Design review of a minibinder against Parabacteroides maltose acetyltransferase

Target, maltose acetyltransferase: MIFTRKDLQEYLKRDNLGFGSQTFYKRMIKRLGGYENYYIYEFFRVLRHYEFYLNLEKRTLLERVFLLYWKYRYNHSRIKSNMFVAPNTFGPGVMIVHPGFLRCDSWIHIGENCTVLPNVLFGKRNAMNFGSKCSINVGNNVYISVGAIILGPITIGDNVVIGAGSVVNKDIPNNVIVAGVPAKQIGFTLSTN

Starting binder: MSEEERAKLKVEIYKEAGGVMDDLFEIMGLLYAEDGTAEEIREKYEEYKDDYEDFKEKVKEYP

In silico complex, binder last:
């Protein structure tokens, strides 16, 4: 989570390989016809500023103004990017590959250096059971391929690859590749990217 | 220019203005922070200048 300005700068630098924060790459993206990912990079920049001001234990009046501004920008940027990602859900070094829909609610926690392809769905196995707590906990260096469906409550370990279109409804240990409906282990990972 | 083209241009100008405002709020946040560095502030100022030029050029297109 982002608690300090140093944390904020680290997240901004690591998210999407830093493309959202580097002036040269930002100019190149806009001038070469606006790479489709520009709004995603903008969203994560806005999200991280919102997280920083949201996570302050105490706020001065001016910091309350900053919080309101970044909350407004966050709400606007979610729609523009199709990134309905709640604050404090992703660790640093997220990589969003290609535009697409993503919803990630506040009960979902994803570690650092994770890659998410389009149309990944995080949901509940028992959506009609209103009394049960649900959490989805994803480790570090996890690659979630296009159209994967992850149904909590679930824990996914570190260095995992989830195959395209997979339905993951059981805990996944570290260092495996899973695929299918329902997802089953089909191999082991090497070191991640 | 058609009404559709004019409306689309307004939305584009609005988007560019938002980016300039984000840059200014980032600079103000850095200036307010005890640990904001001169390098961080100058770097964001260069981003602001580029974004402002993009915004200005977009406004010039508005008839």
């Amino acid at each position: 989570m982002i608690f300090t300005r140093k944390d904020l700068q680290e997240y901004l630098k690591r998210d999407n390989l830093g493309f959202g924060s580097q002036t040269f790459y930002k100019r190149m993206i806009k001038r070469l016809g606006g790479y489709e990912n520009y709004y995603i990079y903008e969203f994560f920049r806005v999200l991280r500023h919102y997280e920083f001001y949201l996570n302050l234990e105490k706020r001065t009046l001016l910091e309350r103004v900053f919080l309101l501004y970044w909350k407004y920008r966050y709400n606007h940027s979610r729609i523009k990017s199709n990134m309905f990602v709640a604050p404090n859900t992703f660790g640093p070094g997220v990589m969003i590959v290609h535009p697409g829909f993503l919803r990630c609610d506040s009960w979902i926690h994803i570690g650092e250096n994770c890659t998410v392809l389009p149309n990944v769905l995080f949901g509940k196995r028992n959506a009609m059971n209103f009394g049960s707590k649900c959490s989805i906990n994803v480790g570090n260096n996890v690659y979630i391929s296009v159209g994967a469906i992850i149904l909590g409550p679930i824990t996914i370990g570190d260095n995992v690859v989830i195959g395209a279109g997979s339905v993951v409804n059981k805990d996944i240990p570290n260092n495996v590749i899973v695929a299918g409906v329902p997802a089953k282990q089909i191999g082991f990972t090497l070191s991640t990217n | 220019m058609s009404e559709e083209e004019r409306a689309k241009l307004k939305v584009e100008i609005y988007k560019e203005a938002g980016g300039v405002m984000d840059d200014l709020f980032e600079i103000m946040g850095l200036l307010y922070a005890e640990d904001g560095t001169a390098e961080e502030i100058r770097e964001k100022y260069e981003e602001y200048k580029d974004d402002y030029e993009d915004f200005k050029e977009k406004v010039k297109e508005y008839p």

Every structure and binding effect described here was predicted by computation, not measured.

Trial 1. F25V was predicted to make the binder looser than the starting sequence, which served as the first working design. F25, in the binder's first helix, had rested against the target's aromatic F66, Y69 and W70. The variant could not be placed reliably on the target, so its contacts were unknown, but valine was probably too small to cover that patch. F25 stayed.

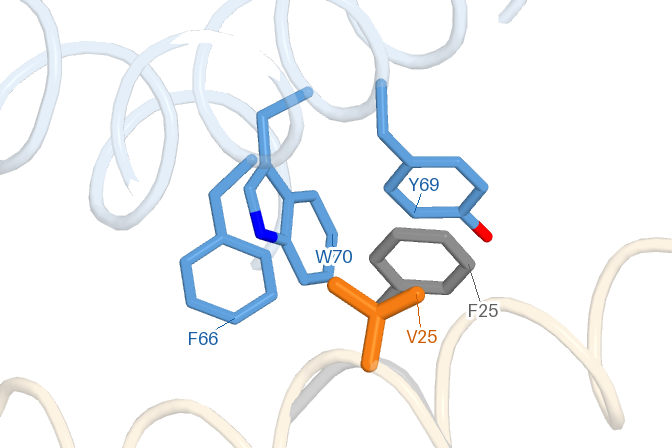
F25V laid onto the earlier design's pose, with the old side chain in gray, the new one in orange, and target F66, Y69 and W70 in blue. Only one of the repeated predictions is pictured each time, with dashes for its possible hydrogen bonds; some don't hold up in repeat predictions, and the text doesn't count them.

Trial 2. The predicted effect of E46D on binding was neutral. Neither glutamate nor the shorter aspartate kept up any contact with the target from this position in the second helix, which may be why length made no difference. The working design kept E46.

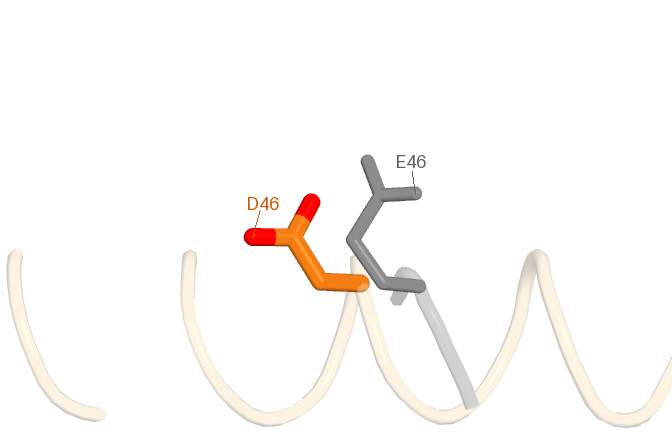
E46D, with no target residue near enough to be drawn.

Trial 3. With E16M, the modelled interface was worse than that of the working design. E16, in the first helix, had formed a salt bridge with target K30, which uncharged methionine cannot do. That loss was a plausible cause, although the variant gave no dependable bound structure to check it against. The change was dropped.

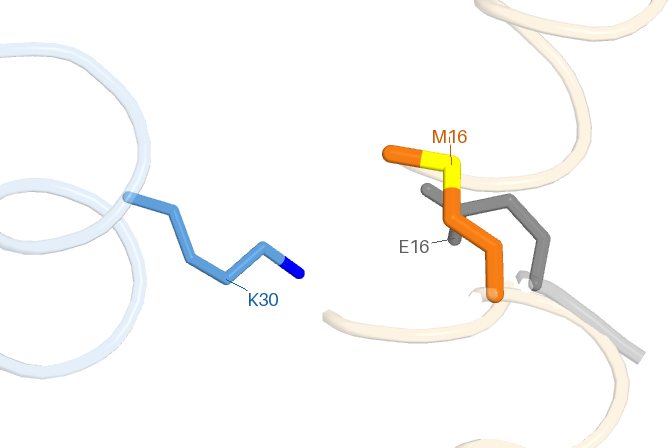
E16M beside target K30.

Trial 4. Following Y32N, the binder was expected to bind more weakly. Y32, at the end of the first helix, had hydrogen-bonded to target T60 and lain against T60, L62, E63 and F66. The variant's position on the target was uncertain, but this design may have been unable to spare the ring's broad contact. The working design was unchanged.

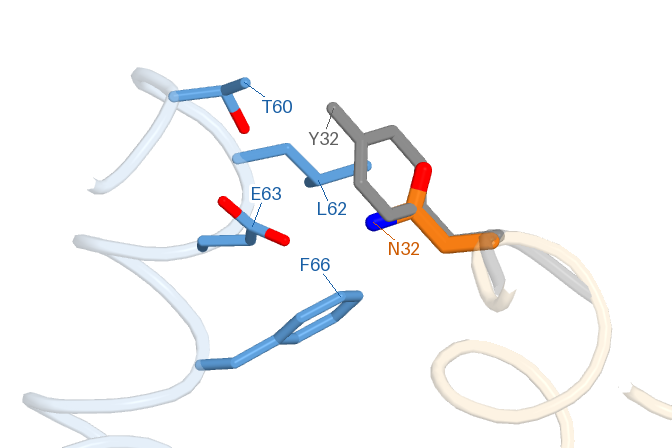
Y32N laid onto the earlier design's pose, with target T60, L62, E63 and F66.

Trial 5. K15D was predicted to make the binder far tighter than the working design. K15, in the first helix, had only grazed target Y39 and K80, the latter a positive charge like itself. Aspartate sat against both, with a hydrogen bond to Y39 and a salt bridge to K80. Replacing a like-charge pairing with an attractive one probably accounted for much of the gain. K15D entered the working design.

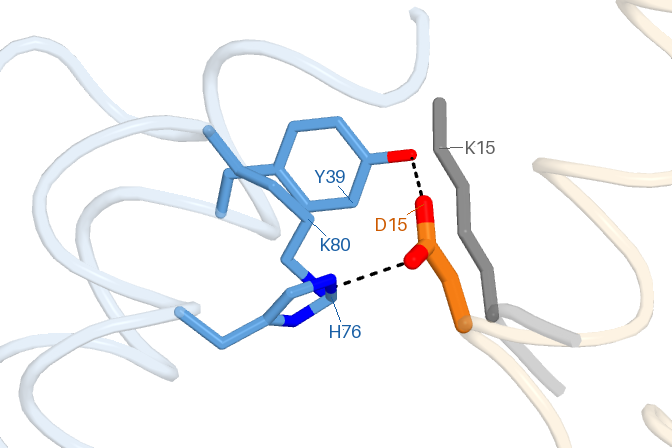
K15D with target Y39, H76 and K80.

Trial 6. The computed effect of E26D on binding was neutral. E26, in the first helix, had formed a salt bridge with target R45 and leaned on H49 and W70. The shorter acid paired with target R5 instead and added a hydrogen bond to H49, but left W70. Elsewhere, binder E47 gained a salt bridge to target K26, while binder D15 and D54 lost their packing against target K80 and R27, respectively. The gains and losses seemed to cancel, and E26 stayed.

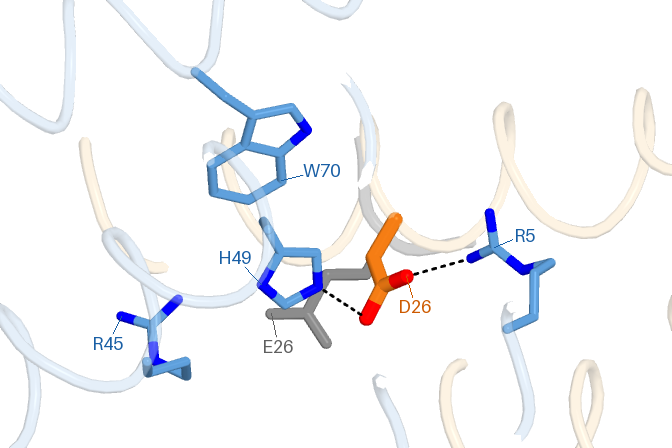
E26D among target R5, R45, H49 and W70.

Trial 7. The predicted interface with M28E was far worse than that of the working design. Both side chains reached target F66 from the first helix, but glutamate put a charge against a nonpolar ring, where shedding water was probably costly. Binder D15 also stopped packing against target K80, while binder E47 gained a salt bridge to target K26. M28 was retained.

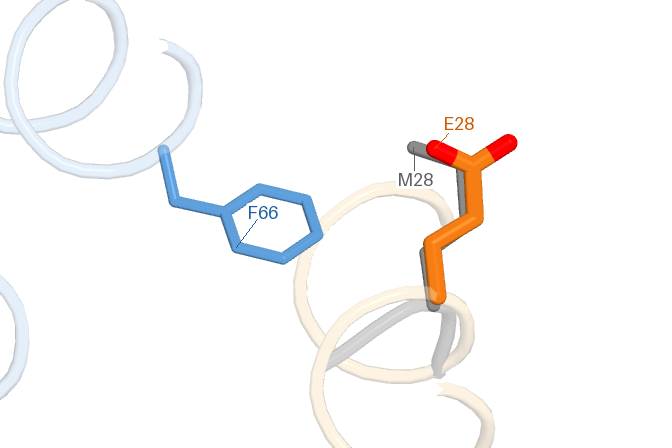
M28E beside target F66.

Trial 8. Following F25Y, the binder was predicted to hold the target much more weakly. Tyrosine met target F66, Y69 and W70 just as phenylalanine had, so the contacts did not explain the drop. The added hydroxyl may have been crowded in this aromatic patch, or buried without a good partner. The working design kept F25.

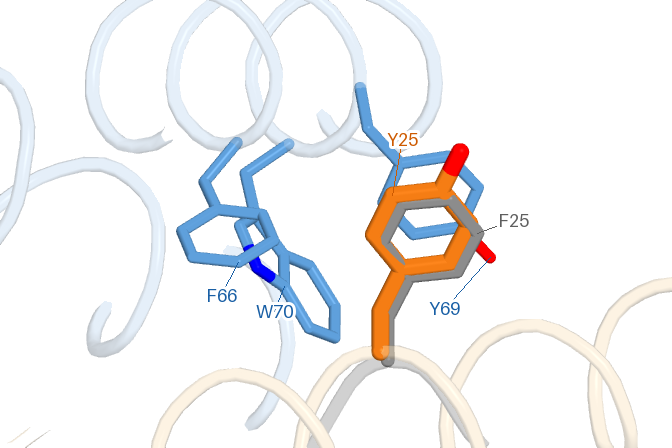
F25Y with target F66, Y69 and W70.

Trial 9. K58F was expected to make the binder neither tighter nor looser. K58, in the second helix, had hydrogen-bonded to target Y35, and phenylalanine lay against that residue instead. Binder D54 also lost its packing against target R27. The nonpolar contact appeared to be a roughly even trade for what was given up, and the change was not carried forward.

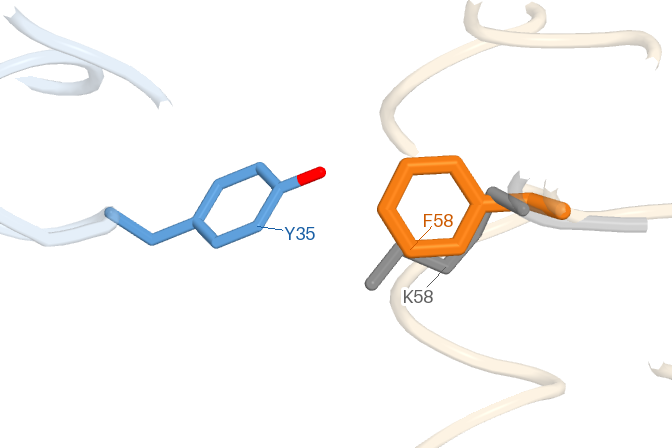
K58F beside target Y35.

Trial 10. The predicted effect of G18L on binding was positive. With no side chain, G18 in the first helix had scarcely reached target Y69 and R73, whereas leucine settled against R73. It probably filled space beside the arginine's long side chain, and may also have steadied the helix, as leucine is a better helix former than glycine. Binder E47 gained a salt bridge to target K26, and binder D15 lost its packing against target K80. G18L joined K15D in the working design.

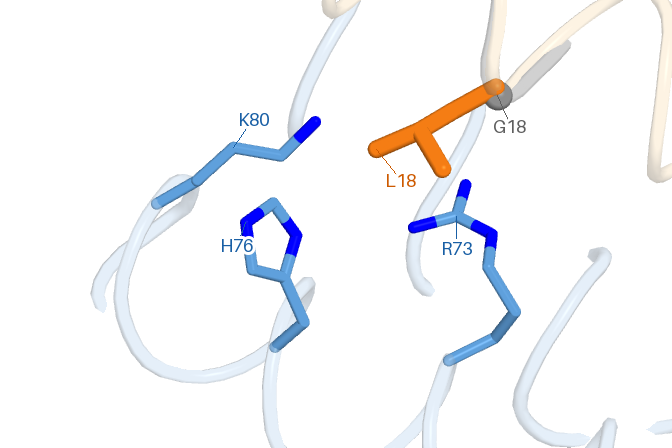
G18L with target R73, H76 and K80.

Trial 11. E16M, made alongside D15 and L18, gave a worse modelled interface than the working design. Glutamate had held a salt bridge to target K30 and a hydrogen bond to target Y35, while methionine found no lasting partner. Nearby, binder E12 lost contact with target Y35, and binder D15 with target Y39. New contacts from binder D15, L18 and D51 to target K80, H76 and K30, respectively, apparently did not compensate. E16 stayed.

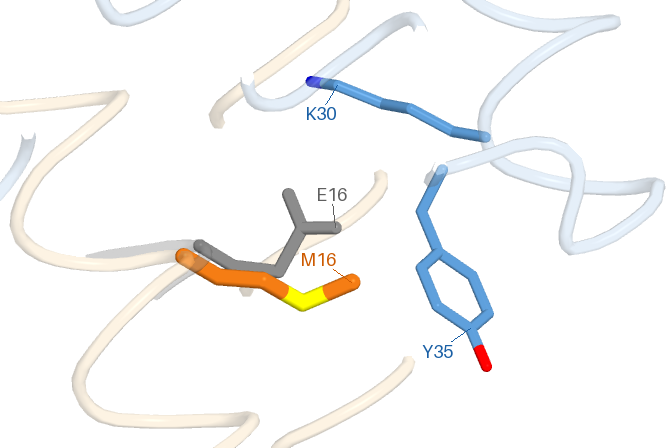
E16M with target K30 and Y35.

Trial 12. Following Y32N, this time in the design carrying D15 and L18, the binder was predicted to bind more strongly. Asparagine gave up the tyrosine's contacts with target T60, remained against L62 and F66, and hydrogen-bonded to E63, a natural partner for its amide. Binder E12 lost contact with target Y35, and binder D54 its salt bridge to target K30. The same change had fared worse in trial 4, so perhaps the smaller residue paid off only once the helix was better anchored elsewhere. Y32N entered the working design.

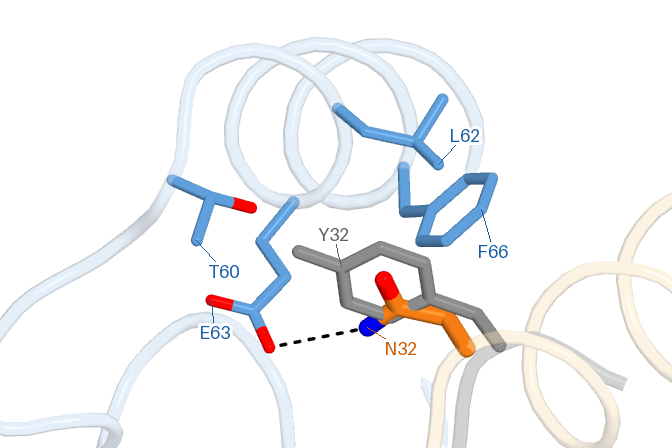
Y32N with target T60, L62, E63 and F66.

Trial 13. F25N was predicted to make the binder far looser than the working design. Asparagine still touched target Y69 and W70 but no longer reached F66. Taken with the valine and tyrosine results, this suggested that the patch needed a side chain both large and fully nonpolar. F25 was retained.

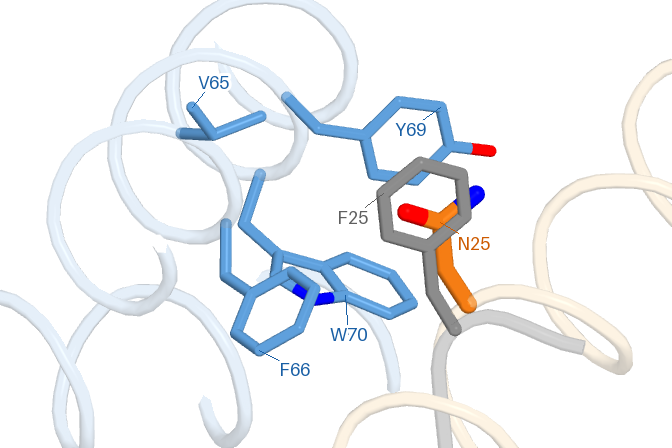
F25N with target V65, F66, Y69 and W70.

Trial 14. The computed effect of D22E on binding was strongly negative. D22, in the first helix, had nestled among target R45, Y69, W70 and R73, forming salt bridges with both arginines despite the like charge of target E42 nearby. Glutamate, also close to E42, kept both bridges and one hydrogen bond to Y69, but lost the backbone hydrogen bond to Y69 and the packing against the arginines. Binder L18 came away from target R73, and binder F25 and E26 from target W70, although E26 gained a hydrogen bond to target H49. The extra methylene seemed to disturb a close fit along the helix, and D22 stayed.

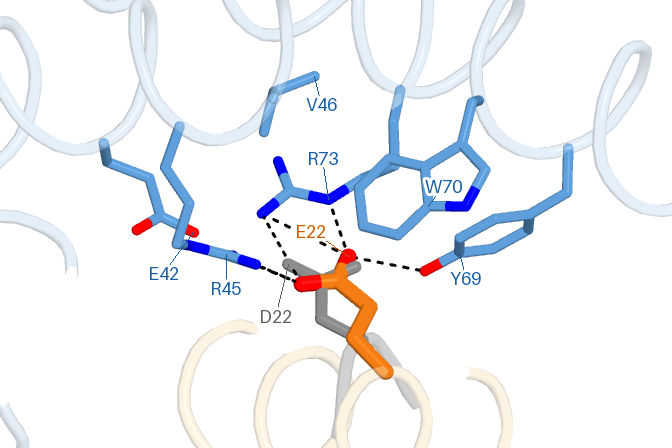
D22E among target E42, R45, V46, Y69, W70 and R73.

Trial 15. With D50G, the predicted interface was about equal to that of the working design. D50, in the second helix, had rested on target T23, whereas glycine made a backbone hydrogen bond to target R27. In the binder's loop, D35 gained a backbone hydrogen bond to target R5 as A33 lost contact with it. The aspartate side chain appeared dispensable, but the change was not adopted.

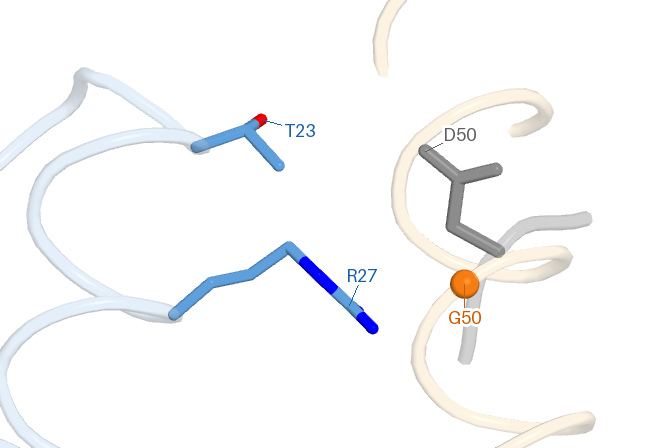
D50G with target T23 and R27.

Trial 16. Following L18F, the binder was expected to bind about as strongly as before. Leucine lay against target R73 and H76 in the working design, and phenylalanine kept both while extending to target Y72. Leucine may already have supplied most of the useful packing here. L18 stayed.

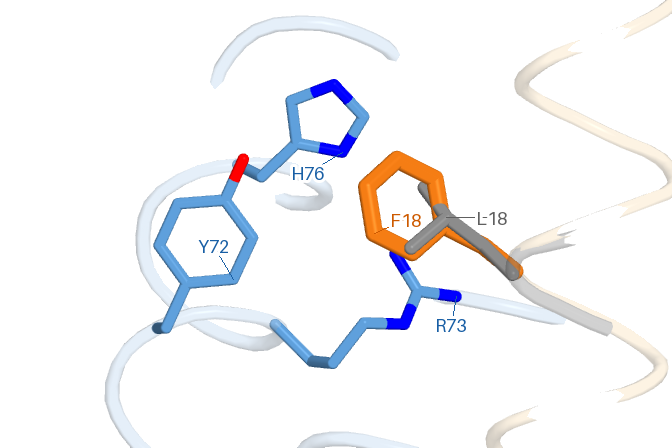
L18F with target Y72, R73 and H76.

Trial 17. E16M, now in the design that also carried N32, was predicted to make the binder looser. The glutamate's salt bridge with target K30 gave way to a glancing touch from methionine. The same outcome in three backgrounds suggested that the negative charge mattered at this position. The change was dropped.

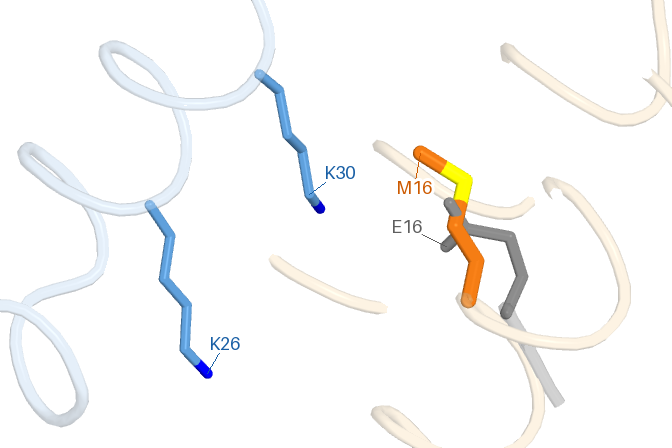
E16M with target K26 and K30.

Trial 18. The predicted effect of M28L on binding was neutral. Leucine lay against target F66 as methionine had. Set beside the large loss with glutamate, this implied that nonpolar character counted for more than exact shape. The working design kept M28.

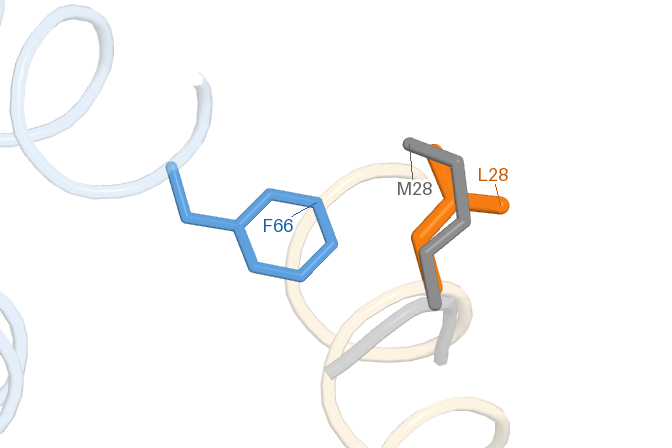
M28L beside target F66.

The best design of the series carried K15D, G18L and Y32N. It was predicted to bind far better than the starting binder, and its interface was modelled with confidence.

Final binder: MSEEERAKLKVEIYDEALGVMDDLFEIMGLLNAEDGTAEEIREKYEEYKDDYEDFKEKVKEYP

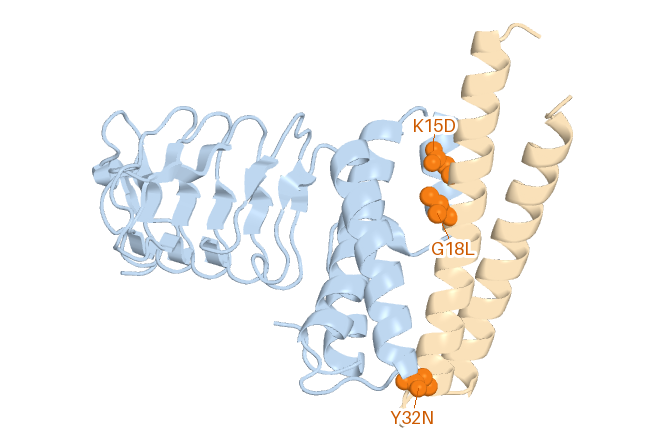
The whole final complex, with the target in pale blue, the binder in pale orange, and the side chains that differ from the start as orange spheres.

The predictions favored a binder whose first helix set nonpolar side chains against the target's aromatic F66, Y69 and W70, and acids against the surrounding lysines and arginines. At the center, binder position 25 needed phenylalanine over valine, asparagine or tyrosine. Position 22 needed the short reach of aspartate between target R45 and R73, and position 28 accepted either methionine or leucine against target F66.

Around that center, the models preferred binder D15 facing target K80, binder E16 facing target K30, and leucine or phenylalanine at position 18 against target R73 and H76. Asparagine at position 32, hydrogen-bonded to target E63, was favored only in the design that already held D15 and L18. Binder positions 26, 46, 50 and 58 each tolerated the one change tried, without gain.

The predictions argued against lysine at binder position 15, losing the acid at 16, leaving glycine at 18, lengthening the acid at 22, shrinking or adding polarity to the side chain at 25, and placing an acid at 28.